Designing an antibody Fv against the ribonuclease P protein component of a Saprospiraceae bacterium

Target sequence: MADLNLGSNQRLKHQKLIARLFKEGHSLFSYPFKLLWLPVESRSGSPFLFSVSIPKKTFPLAVQRNRLKRQTREAFRLQQLDIPEYPGRSVALMYIYVGKEAISYTSIDRSIRYLTKLLKKSIRKSNPPDV

Starting Fv, numbered sequentially along each chain: VH: QVQLVQSGAEVKKPGASVKVSCKASGYTFTSYKISWVRQAPGQGLEWMGVINGGGSTKYAQKLQGRVTMTTDTSTSTAYMELRSLRSDDTAVYYCARVYNQRLDVWGQGTTVTVSS VL: DIQMTQSPSSLSASVGDRVTITCRASEDVSVGLSWYQQKPGKAPKLLIYAASYLHTGVPSRFSGSGSGTDFTLTISSLQPEDFATYYCQQNMYQATFGQGTKLEIK

Predicted structure:
Amino acid sequence: MADLNLGSNQRLKHQKLIARLFKEGHSLFSYPFKLLWLPVESRSGSPFLFSVSIPKKTFPLAVQRNRLKRQTREAFRLQQLDIPEYPGRSVALMYIYVGKEAISYTSIDRSIRYLTKLLKKSIRKSNPPDV
Amino acid sequence: QVQLVQSGAEVKKPGASVKVSCKASGYTFTSYKISWVRQAPGQGLEWMGVINGGGSTKYAQKLQGRVTMTTDTSTSTAYMELRSLRSDDTAVYYCARVYNQRLDVWGQGTTVTVSS
Amino acid sequence: DIQMTQSPSSLSASVGDRVTITCRASEDVSVGLSWYQQKPGKAPKLLIYAASYLHTGVPSRFSGSGSGTDFTLTISSLQPEDFATYYCQQNMYQATFGQGTKLEIK
């Protein structure tokens, strides 16, 4: 049975990798998320490196941001069995909340599932489209 | 060579609409977004919105309800239509290609003048 | 919307000077920031992306630095063709531009 928990080796924390994501990363969109993604060489042993960004100006209350982060991580955690695997590489992922209002967990989950479908289509292309 | 070529200058009366075209060449049109940016005389750059290869759009909130962005993939052309024109819509309108989150190639600009 | 505030609004400088322009974001935008140059009557031109990377063909006298909320564009030795207006833009969220910095010849 696969471990669906998000451990430290599955989190996108390295500043060099974050910088590469903004330099070279591709984007996918499904309201309320923008997803930046890039395959990277990694010794983490994880098929992915995950992060979530929730803007403080749109959501000034920390409890609200933390709730959205937890809901996004939970939706991703339940989807990760469908994430494509690359031997010797990880996919760096940054989910950026661009919506103006908090939305339901069901809507977050729907968006994450759709982004996973888009990612599967894009991840093996040499020149993936921004969608 | 990546190039964006825009339609010519337009003069409109208040209340009318304008549709600016932006023809792309030198790349796979549907693989990149097109952003629209305008600049009123003597003013800075104002982001208007973006359209992806699948036709999905996002607009600046100030313009929501008045702007429509579309594409014609068969001609590799993006369009921006602004309705219910006001004098403060007088500006140069630019299209630009979004390449990995940056505006790397810009059209030459289209001057739209709104006057009575 | 994310506010981008540039400083100064304008400055005068001589050929050969070192020039520094700053941009402050109202929200942490990581390194999702680009710099553009615009000459009168022309479309903007990309200079810097991801805070610090030079776009192809941009002279090495241009450099960018910063992350989070505070960003800097530096021209190490000003040339006659560098007199223009400079804009920062964040692109982590829905794109927004700074108000511009006009660089004039002294």

The structures and binding effects described here are computed estimates, and only experiments could confirm them.

1. Q: What does heavy-chain K58Q, in CDR-H2, do to the starting design? A: It is predicted to improve binding. Lys58 has no stable contact with the target, whereas Gln58 packs against target Phe29, a strand residue. A neutral amide probably lies against this ring more readily than the long, charged lysine does. The mutant becomes the reference, the design on which further substitutions are made and judged.

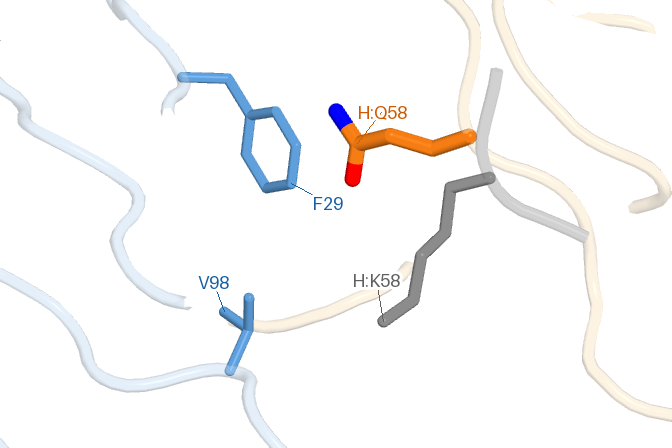
Heavy-chain K58Q near target Phe29 and Val98, with the old side chain gray, the new one orange and target residues blue. Dashes in these pictures mark polar contacts in a single prediction; the description keeps to bonds found in a majority of the models.

2. Q: How does light-chain E27I, in CDR-L1, compare with the reference? A: It ranks lower and is set aside. Glu27 rests against Pro55 and Lys56 in a target loop and hydrogen-bonds to the backbone of Lys56 and Lys57. Ile27 touches Pro55 and Lys57, but its hydrocarbon side chain cannot accept hydrogen bonds. Packing alone seems a poor replacement for this polar hold on the loop.

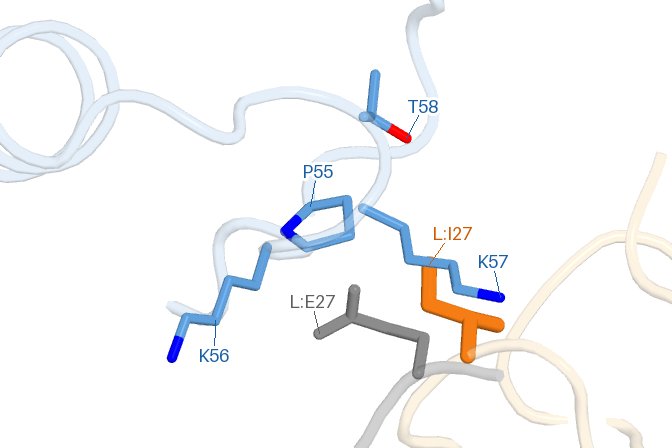
Light-chain E27I with target Pro55, Lys56, Lys57 and Thr58.

3. Q: What follows from heavy-chain N52Y, in CDR-H2? A: Predicted affinity rises. Asn52 only grazes target Asp130, while Tyr52 lies along Ser27, Leu28 and Phe29 of the target strand. The large ring appears to cover a surface that asparagine is too short to reach, beside the contact made by heavy-chain Gln58. The reference now carries heavy-chain K58Q+N52Y.

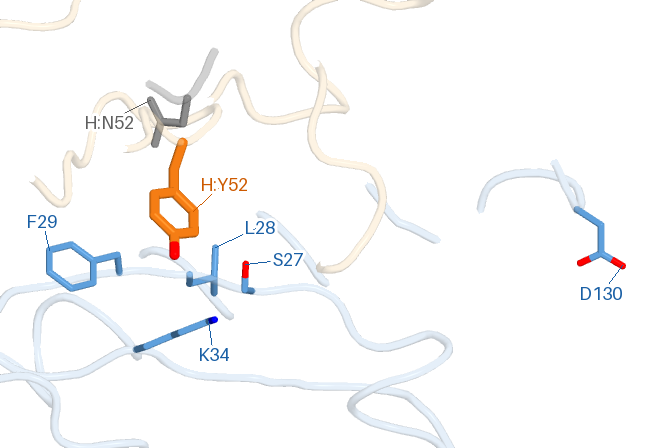
Heavy-chain N52Y with target Ser27, Leu28, Phe29, Lys34 and Asp130.

4. Q: How does light-chain Y53L, in CDR-L2, fare? A: The result is a predicted loss, so Tyr53 stays. Both tyrosine and leucine pack against Lys23 on a target helix, but in the mutant the nearby light-chain Ala50 loses its own contact with that lysine. The branched leucine may hold Lys23 in a position less suited to the rest of the CDR.

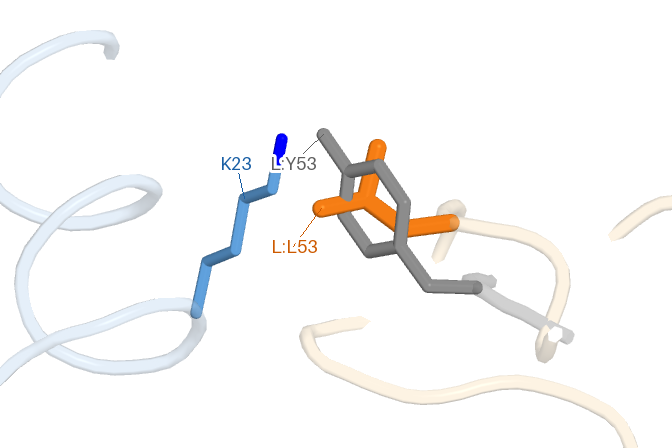
Light-chain Y53L beside target Lys23.

5. Q: What is the effect of light-chain N91R, in CDR-L3? A: It is predicted to impair binding and is dropped. Position 91 hydrogen-bonds to target Lys34 through its backbone with either side chain. Elsewhere, light-chain Met92 loses its backbone hydrogen bond to Lys34, while heavy-chain Gln101 gains packing against target Phe22. A bulky positive residue near a lysine may unsettle the local arrangement by more than the added packing repays.

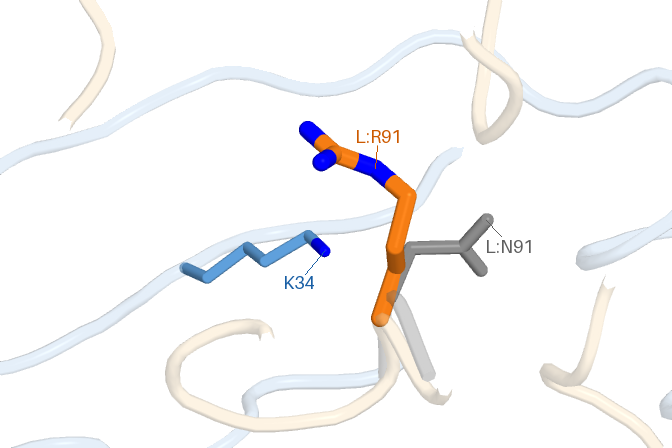
Light-chain N91R beside target Lys34.

6. Q: Where does light-chain A50M, in CDR-L2, rank? A: Far lower than the reference, which keeps its alanine. Ala50 sits against Phe22 and Lys23 of the target helix. The mutant cannot be placed on the target with confidence, so its contacts are unknown. A plausible explanation is that there is room here for a methyl group, and that methionine crowds the helix.

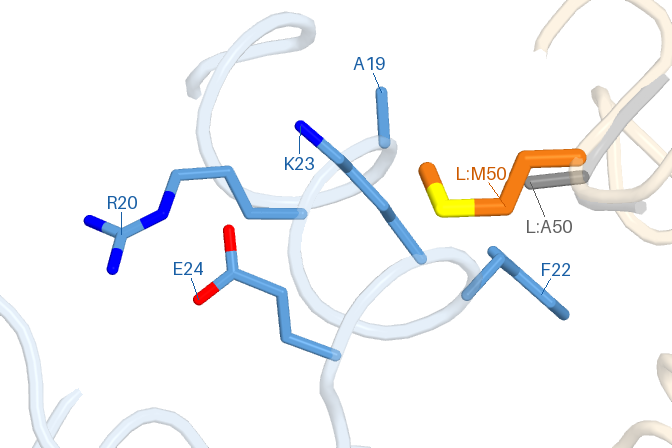
Light-chain A50M laid onto the earlier design's pose, with target Ala19, Arg20, Phe22, Lys23 and Glu24.

7. Q: What happens with light-chain Y53D? A: Predicted affinity is about the same, and the reference stands. Like tyrosine, Asp53 packs against target Lys23, and it adds a salt bridge to that residue. The charge pairing may just offset the loss of the ring's broad surface. Unlike leucine at this position, aspartate leaves the light-chain Ala50 contact intact.

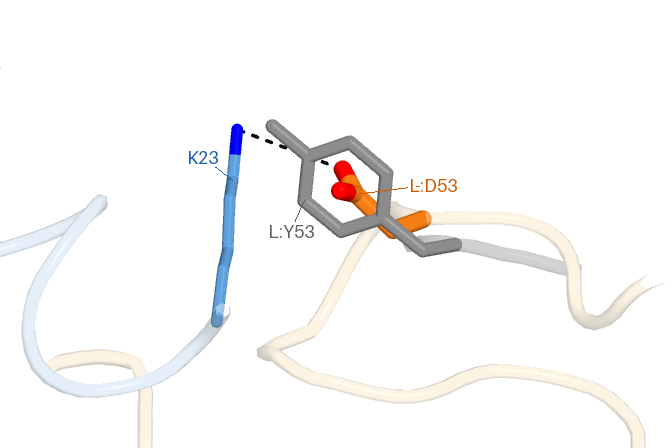
Light-chain Y53D beside target Lys23.

8. Q: How does heavy-chain Y52H compare? A: Predicted affinity falls, and Tyr52 is retained. His52 still meets target Phe29 but gives up the packing that tyrosine makes with Ser27 and Leu28. Together with the asparagine result, this suggests that the position rewards a side chain large enough to extend along the strand, which the smaller, more polar imidazole does not do.

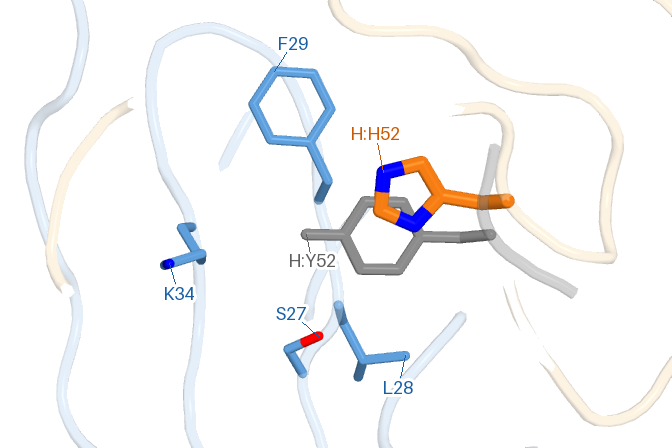
Heavy-chain Y52H with target Ser27, Leu28, Phe29 and Lys34.

9. Q: What does heavy-chain K33H, in CDR-H1, bring? A: A predicted gain. Lys33 hydrogen-bonds to target Ser27, and His33 bonds to both its side chain and its backbone. Heavy-chain Gln101 also shifts, trading its packing against target Leu36 for Phe22 and adding a hydrogen bond to the Gly25 backbone. The compact imidazole, able to donate and accept hydrogen bonds, may match the strand better than a flexible lysine. The reference becomes heavy-chain K33H+N52Y+K58Q.

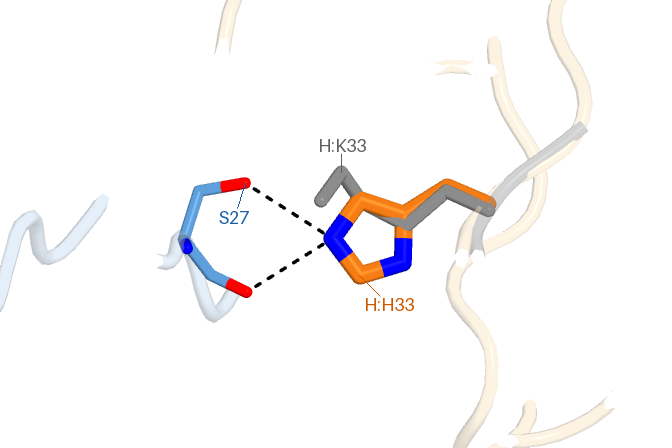
Heavy-chain K33H beside target Ser27.

10. Q: What comes of light-chain D28F, in CDR-L1? A: The mutant ranks about level with the reference and is not adopted. Neither Asp28 nor Phe28 makes a lasting contact with the target. Even a drastic change in size and charge seems to count for little when the side chain has no partner across the interface.

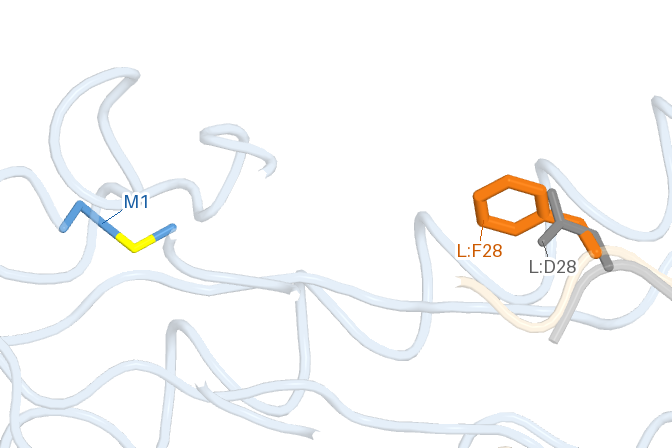
Light-chain D28F with target Met1.

11. Q: How does the light-chain framework substitution Y49W fare? A: Predicted binding is essentially unchanged, so Tyr49 remains. Both rings lie against target Lys23, and Trp49 also hydrogen-bonds to its backbone. A new bond need not bring a net benefit, perhaps because the groups involved must first give up their bonds to water.

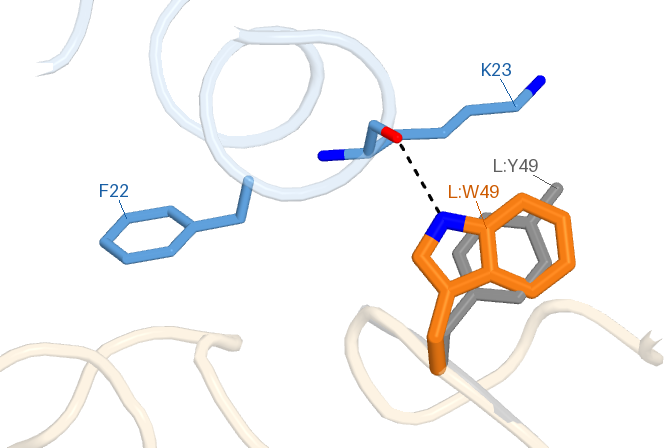
Light-chain Y49W with target Phe22 and Lys23.

12. Q: What does light-chain V31L, in CDR-L1, do? A: It makes no clear difference to predicted affinity, and Val31 is kept. Leucine touches the same target helix residues as valine, Ala19 and Phe22. Meanwhile heavy-chain Gln101 returns to target Leu36, losing its Phe22 contact and its bond to the Gly25 backbone. The site appears to tolerate a slightly larger aliphatic group without rewarding it.

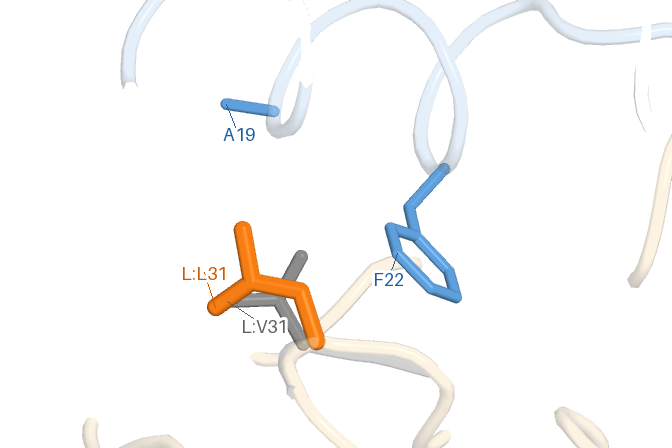
Light-chain V31L with target Ala19 and Phe22.

13. Q: Where does heavy-chain Q101L, in CDR-H3, rank? A: Roughly even with the reference, which is left as it is. Gln101 packs against target Phe22 and hydrogen-bonds to Lys34 and the Gly25 backbone. Leu101 forfeits those bonds but contacts both Phe22 and Leu36. This part of the target offers polar and nonpolar partners, and the added hydrophobic packing may balance the lost bonds.

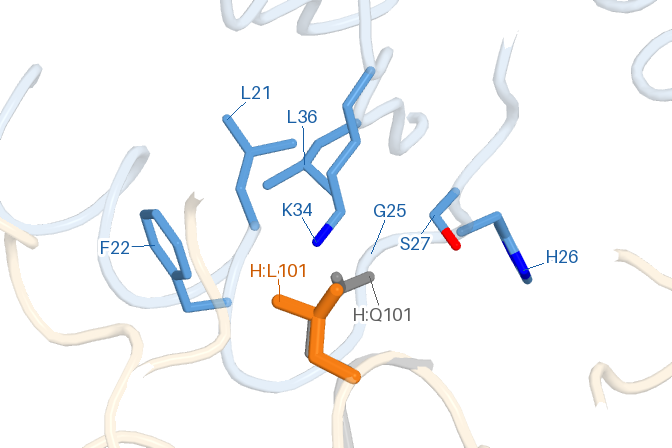
Heavy-chain Q101L with target residues including Phe22, Gly25, Lys34 and Leu36.

14. Q: What is the effect of heavy-chain N100L, in CDR-H3? A: Predicted affinity holds about steady, and the substitution is not carried forward. Asn100 lies against target Glu24 and Gly25, where the helix gives way to a strand. Leu100 touches Glu24 and His26 instead, and heavy-chain Gln101 loses its hydrogen bond to target Lys34. These changes may cancel, or each may simply matter little.

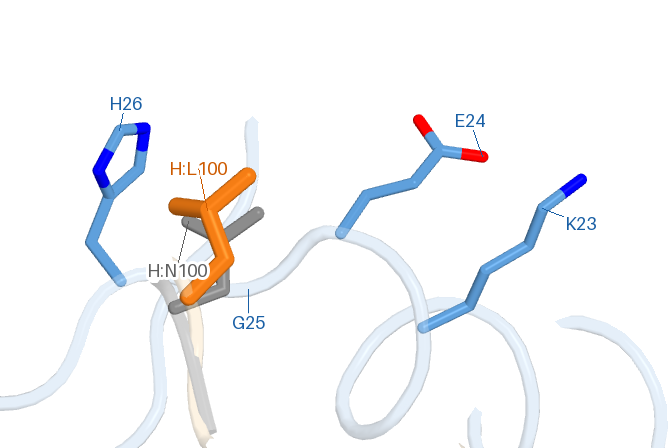
Heavy-chain N100L with target Lys23, Glu24, Gly25 and His26.

15. Q: How does heavy-chain N100H compare? A: There is no clear predicted gain or loss, and Asn100 stays. In place of asparagine's packing against target Glu24 and Gly25, His100 hydrogen-bonds to the backbone of both and packs against Glu24 and His26. The contacts look richer and do not explain the level outcome.

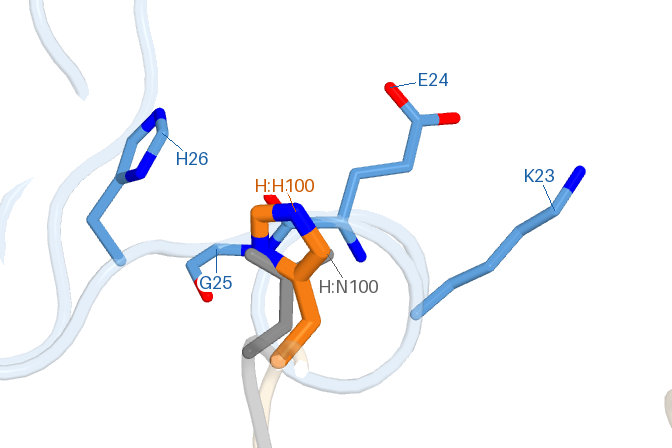
Heavy-chain N100H with target Lys23, Glu24, Gly25 and His26.

The best design overall carries heavy-chain K33H+N52Y+K58Q with the starting light chain. It ranks far higher than the starting Fv, and its interface is predicted with confidence.

Final sequences: VH: QVQLVQSGAEVKKPGASVKVSCKASGYTFTSYHISWVRQAPGQGLEWMGVIYGGGSTQYAQKLQGRVTMTTDTSTSTAYMELRSLRSDDTAVYYCARVYNQRLDVWGQGTTVTVSS VL: DIQMTQSPSSLSASVGDRVTITCRASEDVSVGLSWYQQKPGKAPKLLIYAASYLHTGVPSRFSGSGSGTDFTLTISSLQPEDFATYYCQQNMYQATFGQGTKLEIK

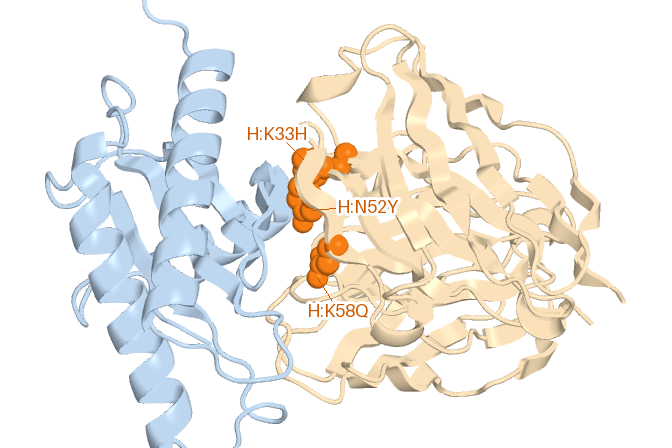
The whole final complex, with the target pale blue, the binder pale orange and side chains that differ from the start as orange spheres.

Against this target, the predictions favor a heavy chain that closely follows the strand from Ser27 to Phe29, since every substitution with a predicted gain contacts it. They prefer a hydrogen-bonding histidine at heavy-chain position 33, a large aromatic tyrosine at 52 and a neutral glutamine at 58. Heavy-chain Ser56 also engages target Phe29 in the final model. CDR-H3 is more permissive: asparagine, leucine and histidine rank alike at heavy-chain position 100, as do glutamine and leucine at 101.

In the light chain, the predictions favor preserving the existing fit: a hydrogen-bond acceptor such as Glu27 for the backbone of target Lys56 and Lys57, the small Ala50 against target Phe22 and Lys23, and tyrosine or aspartate at position 53. Valine or leucine serves at 31, and tyrosine or tryptophan at 49. Light-chain Met92 and Tyr93 together cover target Phe22, Pro55 and Ile96, though no mutant tests them.

The models argue most strongly against bulk at light-chain position 50. They also disfavor isoleucine at light-chain 27, leucine at 53 and arginine at 91, along with smaller side chains at heavy-chain 52. An extra hydrogen bond or salt bridge around target Lys23 to Gly25 is not by itself enough to raise predicted affinity.